# A minibinder against a bacterial DUF1643 protein

A tyrosine in a loop near the C-terminus marks this site on a bacterial DUF1643 domain-containing protein. It offers a binder both an aromatic face and a hydroxyl, amid a surface rich in arginine, lysine and asparagine.

Target sequence: MDNKMKSEAILSVDRKYRYVLTRTWDETLPNIMFVGLNPSTADETTDDPTIRRCINFAKSWGYGGLYMVNLFAYRSTNPNNIRIVDNPIGDNNDSYISHYAKLSDKVVACWGNRGSYQKRSKEVTNLLEEIYCFGQNKSGEPKHPLYLKKEISLIKYK

Starting binder, 64 residues: QPKFDTLEQIEDDIGPEGLEFNKEDPEVRRLYEQIVEAVRRKASLAEVDSLMDQYEQAIAEYLQ

A model of the two together, with the target as the first chain:
Amino acid sequence: MDNKMKSEAILSVDRKYRYVLTRTWDETLPNIMFVGLNPSTADETTDDPTIRRCINFAKSWGYGGLYMVNLFAYRSTNPNNIRIVDNPIGDNNDSYISHYAKLSDKVVACWGNRGSYQKRSKEVTNLLEEIYCFGQNKSGEPKHPLYLKKEISLIKYK
Amino acid sequence: QPKFDTLEQIEDDIGPEGLEFNKEDPEVRRLYEQIVEAVRRKASLAEVDSLMDQYEQAIAEYLQ
Repeated sequence: MDNKMKSEAILSVDRKYRYVLTRTWDETLPNIMFVGLNPSTADETTDDPTIRRCINFAKSWGYGGLYMVNLFAYRSTNPNNIRIVDNPIGDNNDSYISHYAKLSDKVVACWGNRGSYQKRSKEVTNLLEEIYCFGQNKSGEPKHPLYLKKEISLIKYK
Repeated sequence: QPKFDTLEQIEDDIGPEGLEFNKEDPEVRRLYEQIVEAVRRKASLAEVDSLMDQYEQAIAEYLQ
């Protein structure tokens, strides 16, 4: 059994984009991928509240690690920046989403209603085969992890 | 396509479990009330998004 958490991230050279965040606590167990809206403050070594919540869910479901990818890879401490910058998706983002989905036992969509911006949720759904979620809003978009009860099961999204 | 958020759309995004947090924590409630006020005065989508992110951070802090 591996005794230490591996914490990694794949960022662009200018660090304006975070394509993949990796957390691994048991290398003998499979990984799960979450697809969020956009990166906030988490990096190679620092977790944000959404990442901490996803780690706890993944542990409770019997996974040994997670990947966090996003509809938009542009890092922002100001949510308005995703609507302002020329390329909030990031050139490499779709390739990373597709690649890490293949490394994962399940893919969980959790980007909320704002995922429809620029039709991005539809684009990413089309890249992926089987997708799960915590639940769907009335809009049909998948629920954000922070709006959830502590104990919840995944349902099929696609 | 949408010009402004509606309160119904915001409540849909948060959902019933999330809305219960408004009753349980004063800072979560305060930020929710700011979102409601912004929606009622037809604030831009960007302004409402900013308030929603603050609201999410307050929920995360409450839940830890």

All structures and outcomes here were computed, and none has experimental confirmation.

In the starting model, binder residues Ile14, Phe21, Tyr55, Glu56 and Ile59 surrounded that tyrosine, Tyr147. Asp12 and Asp13 on binder helix 1 met the target's Asn113 and its Asn137–Ser139 loop, while acidic side chains on helix 4 paired with the target's Arg83 and Arg114. A script chose the changes, making each variant from the best design so far, the incumbent. Every change was to the binder.

## Helix 4 and the rim around Tyr147

With Asp53Asn, the complex was predicted to be about as tight as the starting one. Asp53, on helix 4, had touched target Pro79 and paired with Arg114, whereas the neutral amide hydrogen-bonded to the backbone of target Thr77. Binder Asp49 and Glu56 also lost their salt bridges, but Asp5 found Arg114, which may have compensated. The starting design stayed the incumbent.

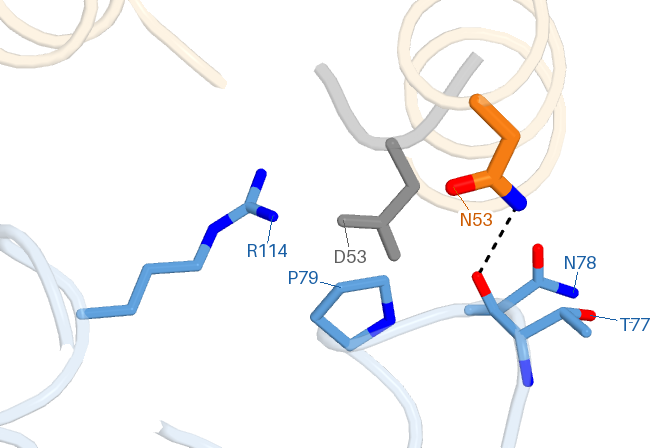
Asp53Asn near target Thr77, Asn78, Pro79 and Arg114, with the old side chain gray, the new one orange and the target's residues blue. In every panel, a dashed line is a polar contact in that particular model; the discussion ignores those that don't recur across predictions.

Asp13His/Glu56Asp moved predicted binding downward. Asp13 had hydrogen-bonded to target Asn137 and the Asn113 backbone; histidine lay against His144 and Tyr147 instead. The shorter acid at binder position 56 kept its hydrogen bond to Tyr147 but no longer paired with Arg114. Loosening helix 1 from its polar partners was a plausible cost, though the changes could not be separated.

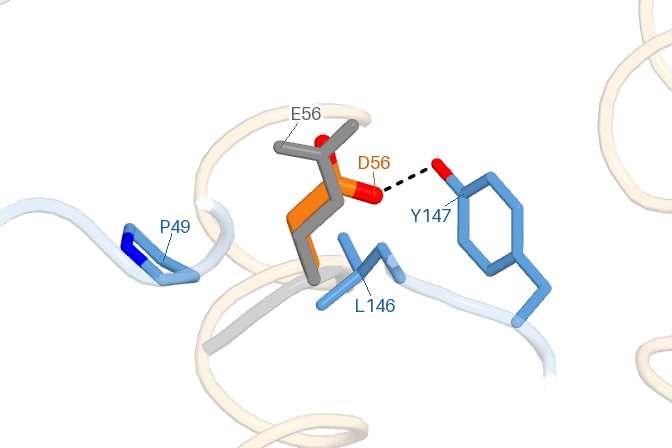
Glu56Asp near target Pro49, Leu146 and Tyr147, with the old binder laid onto the new pose.

The binder bearing Ile14Leu fell far below the incumbent in predicted binding. Ile14, on helix 1, had rested against target Tyr147, and with leucine the complex could not be modelled reliably. Since the two residues are isomers, I would suspect shape, perhaps the position of the branch, but there were no trustworthy contacts to test that idea.

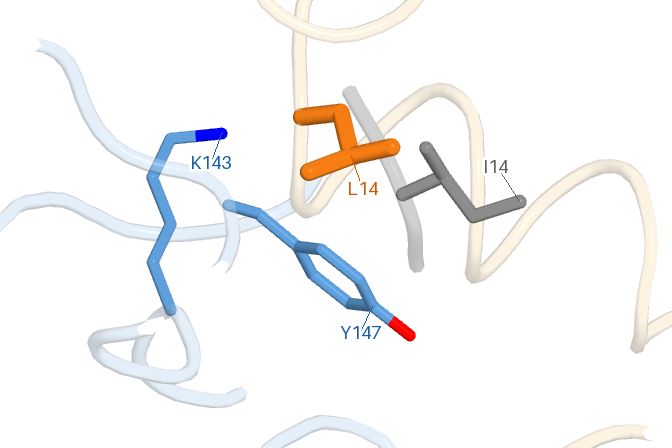
Ile14Leu near target Lys143 and Tyr147, with the variant laid onto the earlier design's pose.

Given Phe21Lys/Ala46Asn, the binder was expected to bind worse. Phe21, on helix 2, had leaned on target Tyr147, while lysine found no stable partner. Asn46, on helix 4, touched target Asn80 just as alanine had. Trading a ring for a positive charge beside an already basic surface seemed the likelier problem, although neither change was tried alone.

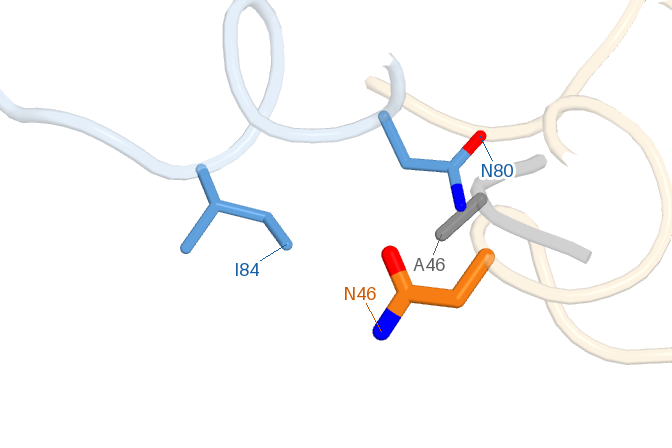
Ala46Asn beside target Asn80 and Ile84, with the old binder laid onto the new pose.

When Asp49Glu/Leu63Phe was introduced, the modelled complex was weaker. Glu49 exchanged the salt bridge to target Arg83 for a hydrogen bond to Asn78. At the end of helix 4, Phe63 kept leucine's contact with target Arg53 and also reached Leu148, Lys149 and Lys150. However, the binder shifted, and its Asp12 lost contacts with target Asn137 and Lys138. Extra packing at one end may have come at the other end's expense.

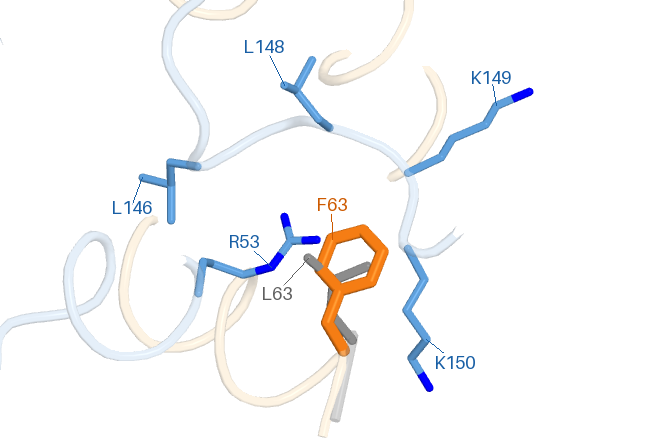
Leu63Phe among target Arg53, Leu146, Leu148, Lys149 and Lys150, with the old binder laid onto the new pose.

## Helix 1 beside Asn113 and Arg114

For Gln9Phe/Phe21Tyr, the direction of predicted binding was upward. Gln9, on helix 1, had only grazed target Asn113. Phe9 packed against Asn113 and Arg114 and made a backbone hydrogen bond to Asn113; a flat ring is well suited to lying along amide and guanidinium groups. Tyr21 left target Tyr147 and merely brushed Leu146 and Leu148. The contacts pointed to Phe9 as the source of the gain without proving it, and both changes passed into the new incumbent.

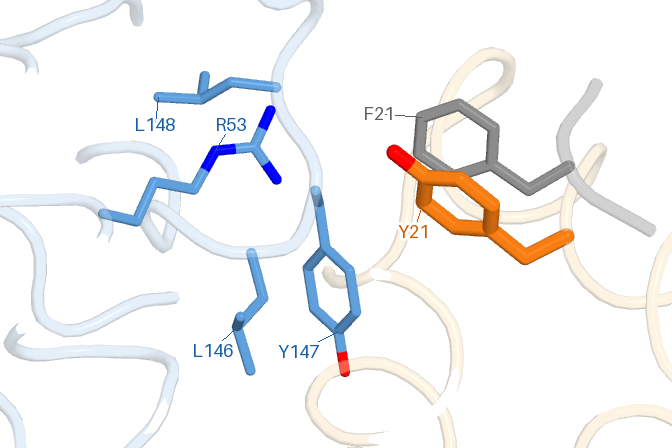
Phe21Tyr near target Arg53, Leu146, Tyr147 and Leu148.

The variant carrying Phe9Trp/Ile14Arg was predicted to bind far less well than this incumbent. It gave no dependable pose, so the fate of the contacts with target Asn113, Arg114 and Tyr147 could not be read. Arginine put a long, charged chain where even leucine had been poorly tolerated, which made position 14 the natural suspect.

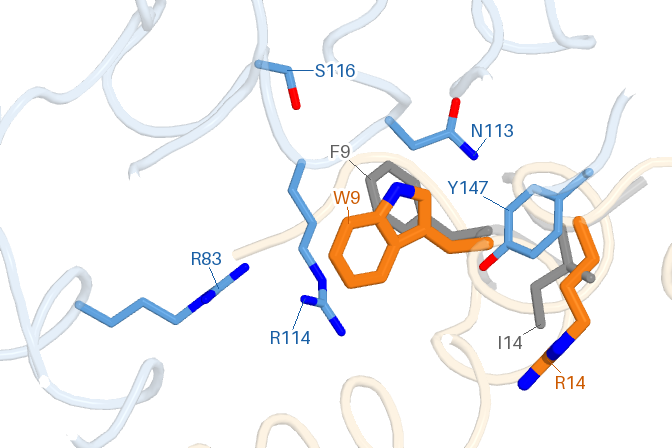
Phe9Trp/Ile14Arg with target Arg83, Asn113, Arg114, Ser116 and Tyr147.

With Phe9Leu/Gln64Ile, the binder was expected to hold the target less well. Leu9 preserved the backbone hydrogen bond and packing at target Asn113 but lost Arg114. At the binder's C-terminus, Ile64 still touched target Pro49 but could not replace glutamine's hydrogen bond to target Arg52. Either loss could have accounted for the decline.

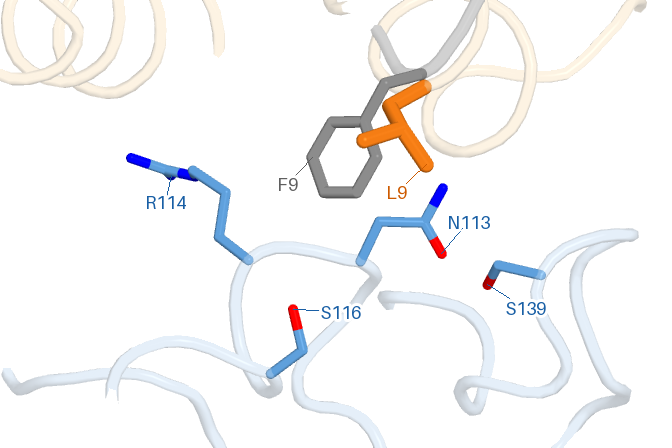
Phe9Leu near target Asn113, Arg114, Ser116 and Ser139.

Introducing Phe9Asn/Asp49Tyr made the predicted complex far weaker. Like leucine, Asn9 kept target Asn113 and gave up Arg114. Asp49, which in this incumbent formed salt bridges with both Arg83 and Arg114, became a neutral ring lying against target Asn80 and Arg114. Binder Leu45 also left Arg83. Removing both the ring at 9 and the charge at 49 probably left the arginines poorly matched.

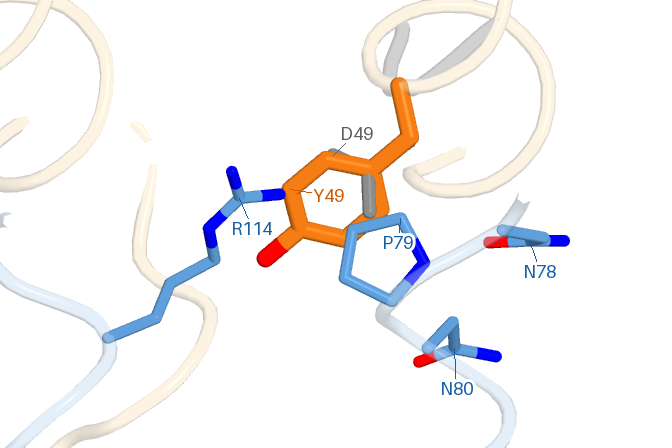
Asp49Tyr near target Asn78, Pro79, Asn80 and Arg114, with the old binder laid onto the new pose.

## Between Tyr147 and Arg114

Tyr21Phe/Glu56Gly sent predicted binding upward. The restored Phe21 packed against target Lys149. Gly56 gave up glutamate's salt bridge to Arg114 and kept only a faint touch on target Leu146 and Tyr147. Glycine usually costs helix stability, so the contacts did not make this gain obvious; removing the side chain may have let helix 4 settle better, or Phe21 may have been responsible. This variant became the incumbent, now differing from the start at Phe9 and Gly56.

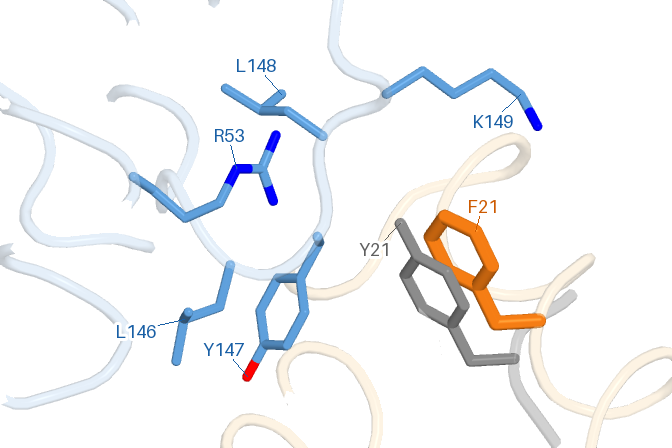
Tyr21Phe beside target Arg53, Leu146, Tyr147, Leu148 and Lys149.

The binder with Phe4Tyr/Asp13Glu underperformed the incumbent in the prediction. Phe4, in the N-terminal loop, had touched target Arg83, Ser116 and Tyr117, whereas Tyr4 lay on Arg114. Glu13 kept the hydrogen bond to the Asn113 backbone but packed against Tyr147 instead of Gly112 and Asn113. The pose moved, and binder Phe9 lost its backbone hydrogen bond. As with histidine, a larger residue at 13 accompanied a drift toward Tyr147, suggesting that aspartate's short reach suited this spot.

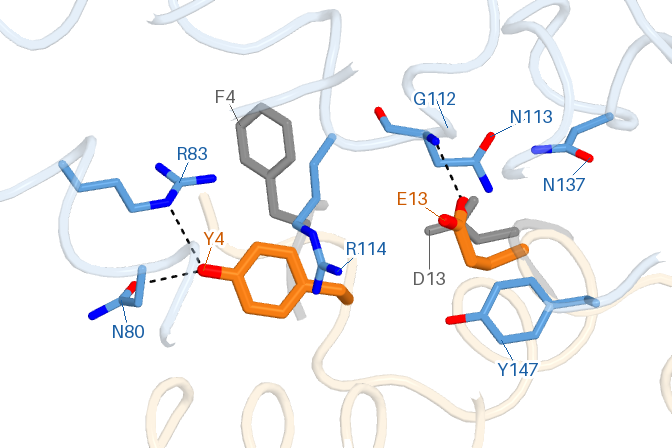
Phe4Tyr/Asp13Glu with target Asn80, Arg83, Gly112, Asn113, Arg114, Asn137 and Tyr147.

With Met52Gln alone, the binder was expected to bind better. Met52, on helix 4, had made only glancing contact with target Arg114 and Tyr147. Glutamine has a similar reach but ends in an amide, which hydrogen-bonded to Tyr147 and plausibly explained the gain. Binder Ala46 and Asp49 also met target Asn80, while Asp53 lost its salt bridge to Arg114, again with no net penalty. Gln52 was carried forward in the new incumbent.

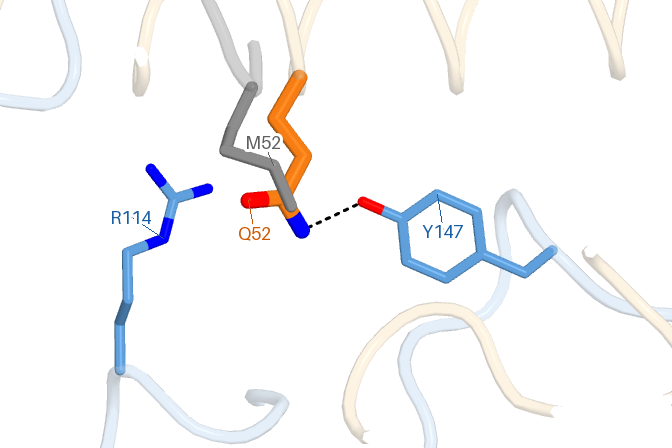
Met52Gln beside target Arg114 and Tyr147.

When Gln52Val was introduced, the computed complex was weaker. Short and nonpolar, valine lost the hydrogen bond and scarcely reached target Tyr147. Binder Phe4 also moved from target Lys138 and Ser139 to Tyr117. The result fitted a need for length, polarity or both at position 52.

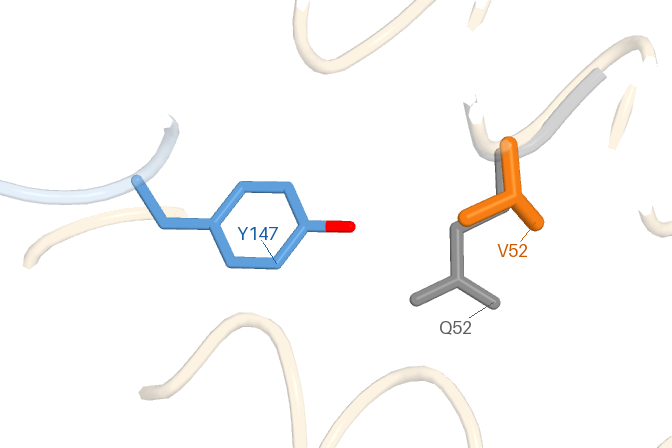
Gln52Val beside target Tyr147.

Gln52Ile also lowered predicted binding. The larger hydrophobic side chain packed against target Arg114 but offered Tyr147 no hydrogen bond, and binder Phe4 again left Lys138 and Ser139. Valine and isoleucine are both β-branched, which helices tend to disfavor, but unbranched methionine had also trailed glutamine. The missing amide was the simplest explanation covering all three.

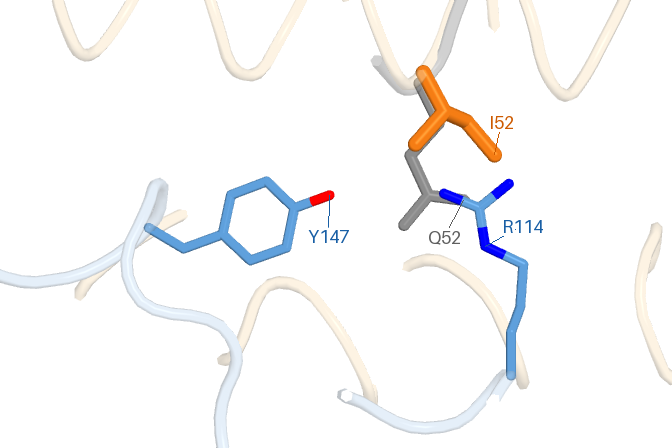
Gln52Ile beside target Arg114 and Tyr147.

## The Arg83 and Arg114 patch

The binder bearing Phe9Trp performed about like the incumbent in the prediction, and Phe9 was kept. Trp9 retained the backbone hydrogen bond and packing at target Asn113, and touched Ser139 in place of Arg114. A ring at 9 therefore did not have to contact Arg114 if it found other surface. Although the background had changed, this tolerance strengthened the case against Ile14Arg in the earlier pair.

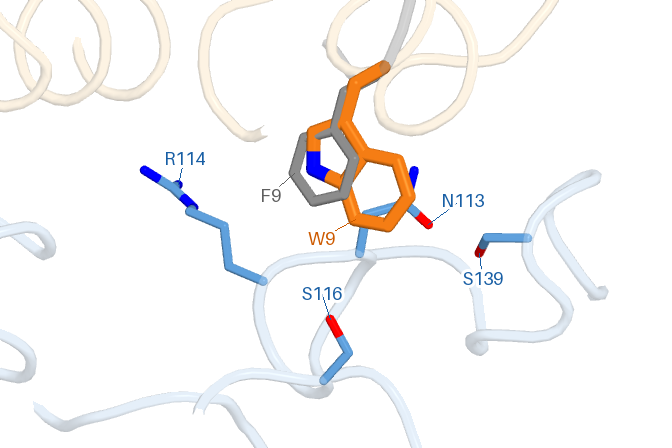
Phe9Trp near target Asn113, Arg114, Ser116 and Ser139.

With Asp49Glu/Gly56Glu, the binder was expected to bind worse. Asp49 had bridged target Arg83 and Arg114; Glu49 touched both but paired only with Arg83. Glu56 recovered its salt bridge to Arg114, while binder Phe9 lost that arginine and Phe21 lost target Leu148. The restored ion pair brought no net benefit, consistent with aspartate fitting better at 49, glycine fitting better at 56, or both.

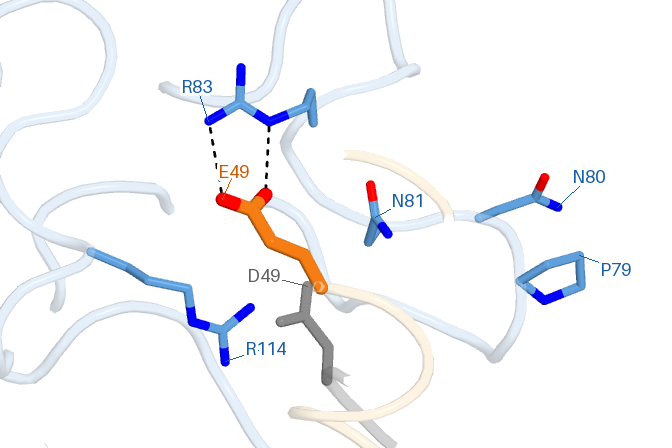
Asp49Glu near target Pro79, Asn80, Asn81, Arg83 and Arg114.

Introducing Asp49Ser/Ala60Leu left the modelled complex far weaker. Ser49 lost both salt bridges and only skimmed target Asn78, Asn80 and Arg114. Leu60 added target Pro49 and Leu146 to alanine's contact with Arg53, yet binder Gln52 lost its hydrogen bond to Tyr147. The missing charge probably hurt, and bulk at 60 may have displaced helix 4, but their shares were unresolved.

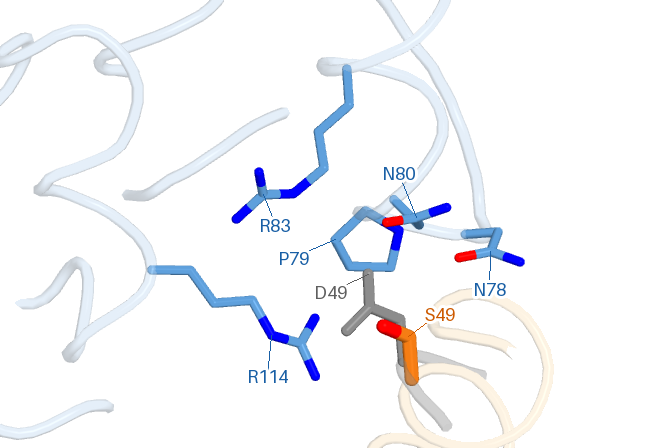
Asp49Ser near target Asn78, Pro79, Asn80, Arg83 and Arg114.

## What the target wants

The best design overall was Gln9Phe/Met52Gln/Glu56Gly. It was predicted to bind far better than the start, with a confidently modelled interface.

Final binder: QPKFDTLEFIEDDIGPEGLEFNKEDPEVRRLYEQIVEAVRRKASLAEVDSLQDQYGQAIAEYLQ

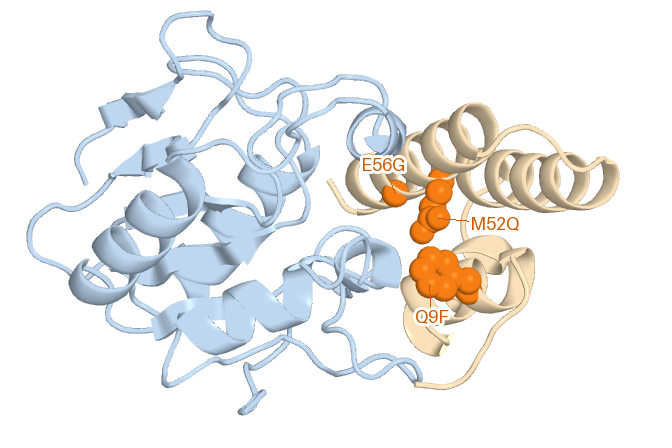
The whole final complex, with the target pale blue, the binder pale orange and side chains that differ from the start as orange spheres.

Around target Tyr147, the predictions favored hydrophobic packing from binder Ile14, Tyr55 and Ile59, plus a hydrogen bond from Gln52. Positions 14 and 52 had the clearest evidence, since both were changed singly. Phenylalanine at 21, against target Leu148 and Lys149, and glycine at 56 were favored as a pair.

Along helix 1, the models preferred an aromatic ring at 9 against target Asn113, with phenylalanine and tryptophan about equal, and a short acid at 13. Asp12 held the target's Asn137–Ser139 loop but was never varied. On helix 4, they preferred Asp49 between target Arg83 and Arg114. Every replacement at 13 or 49 fared worse, though always alongside another change. The charge at 53 appeared dispensable.

The predictions argued against leucine or arginine at 14, hydrophobic residues at 52, and neutral or longer side chains at 49. They also advised caution with extra bulk at 60 and 63, where new packing came with the loss of polar contacts elsewhere.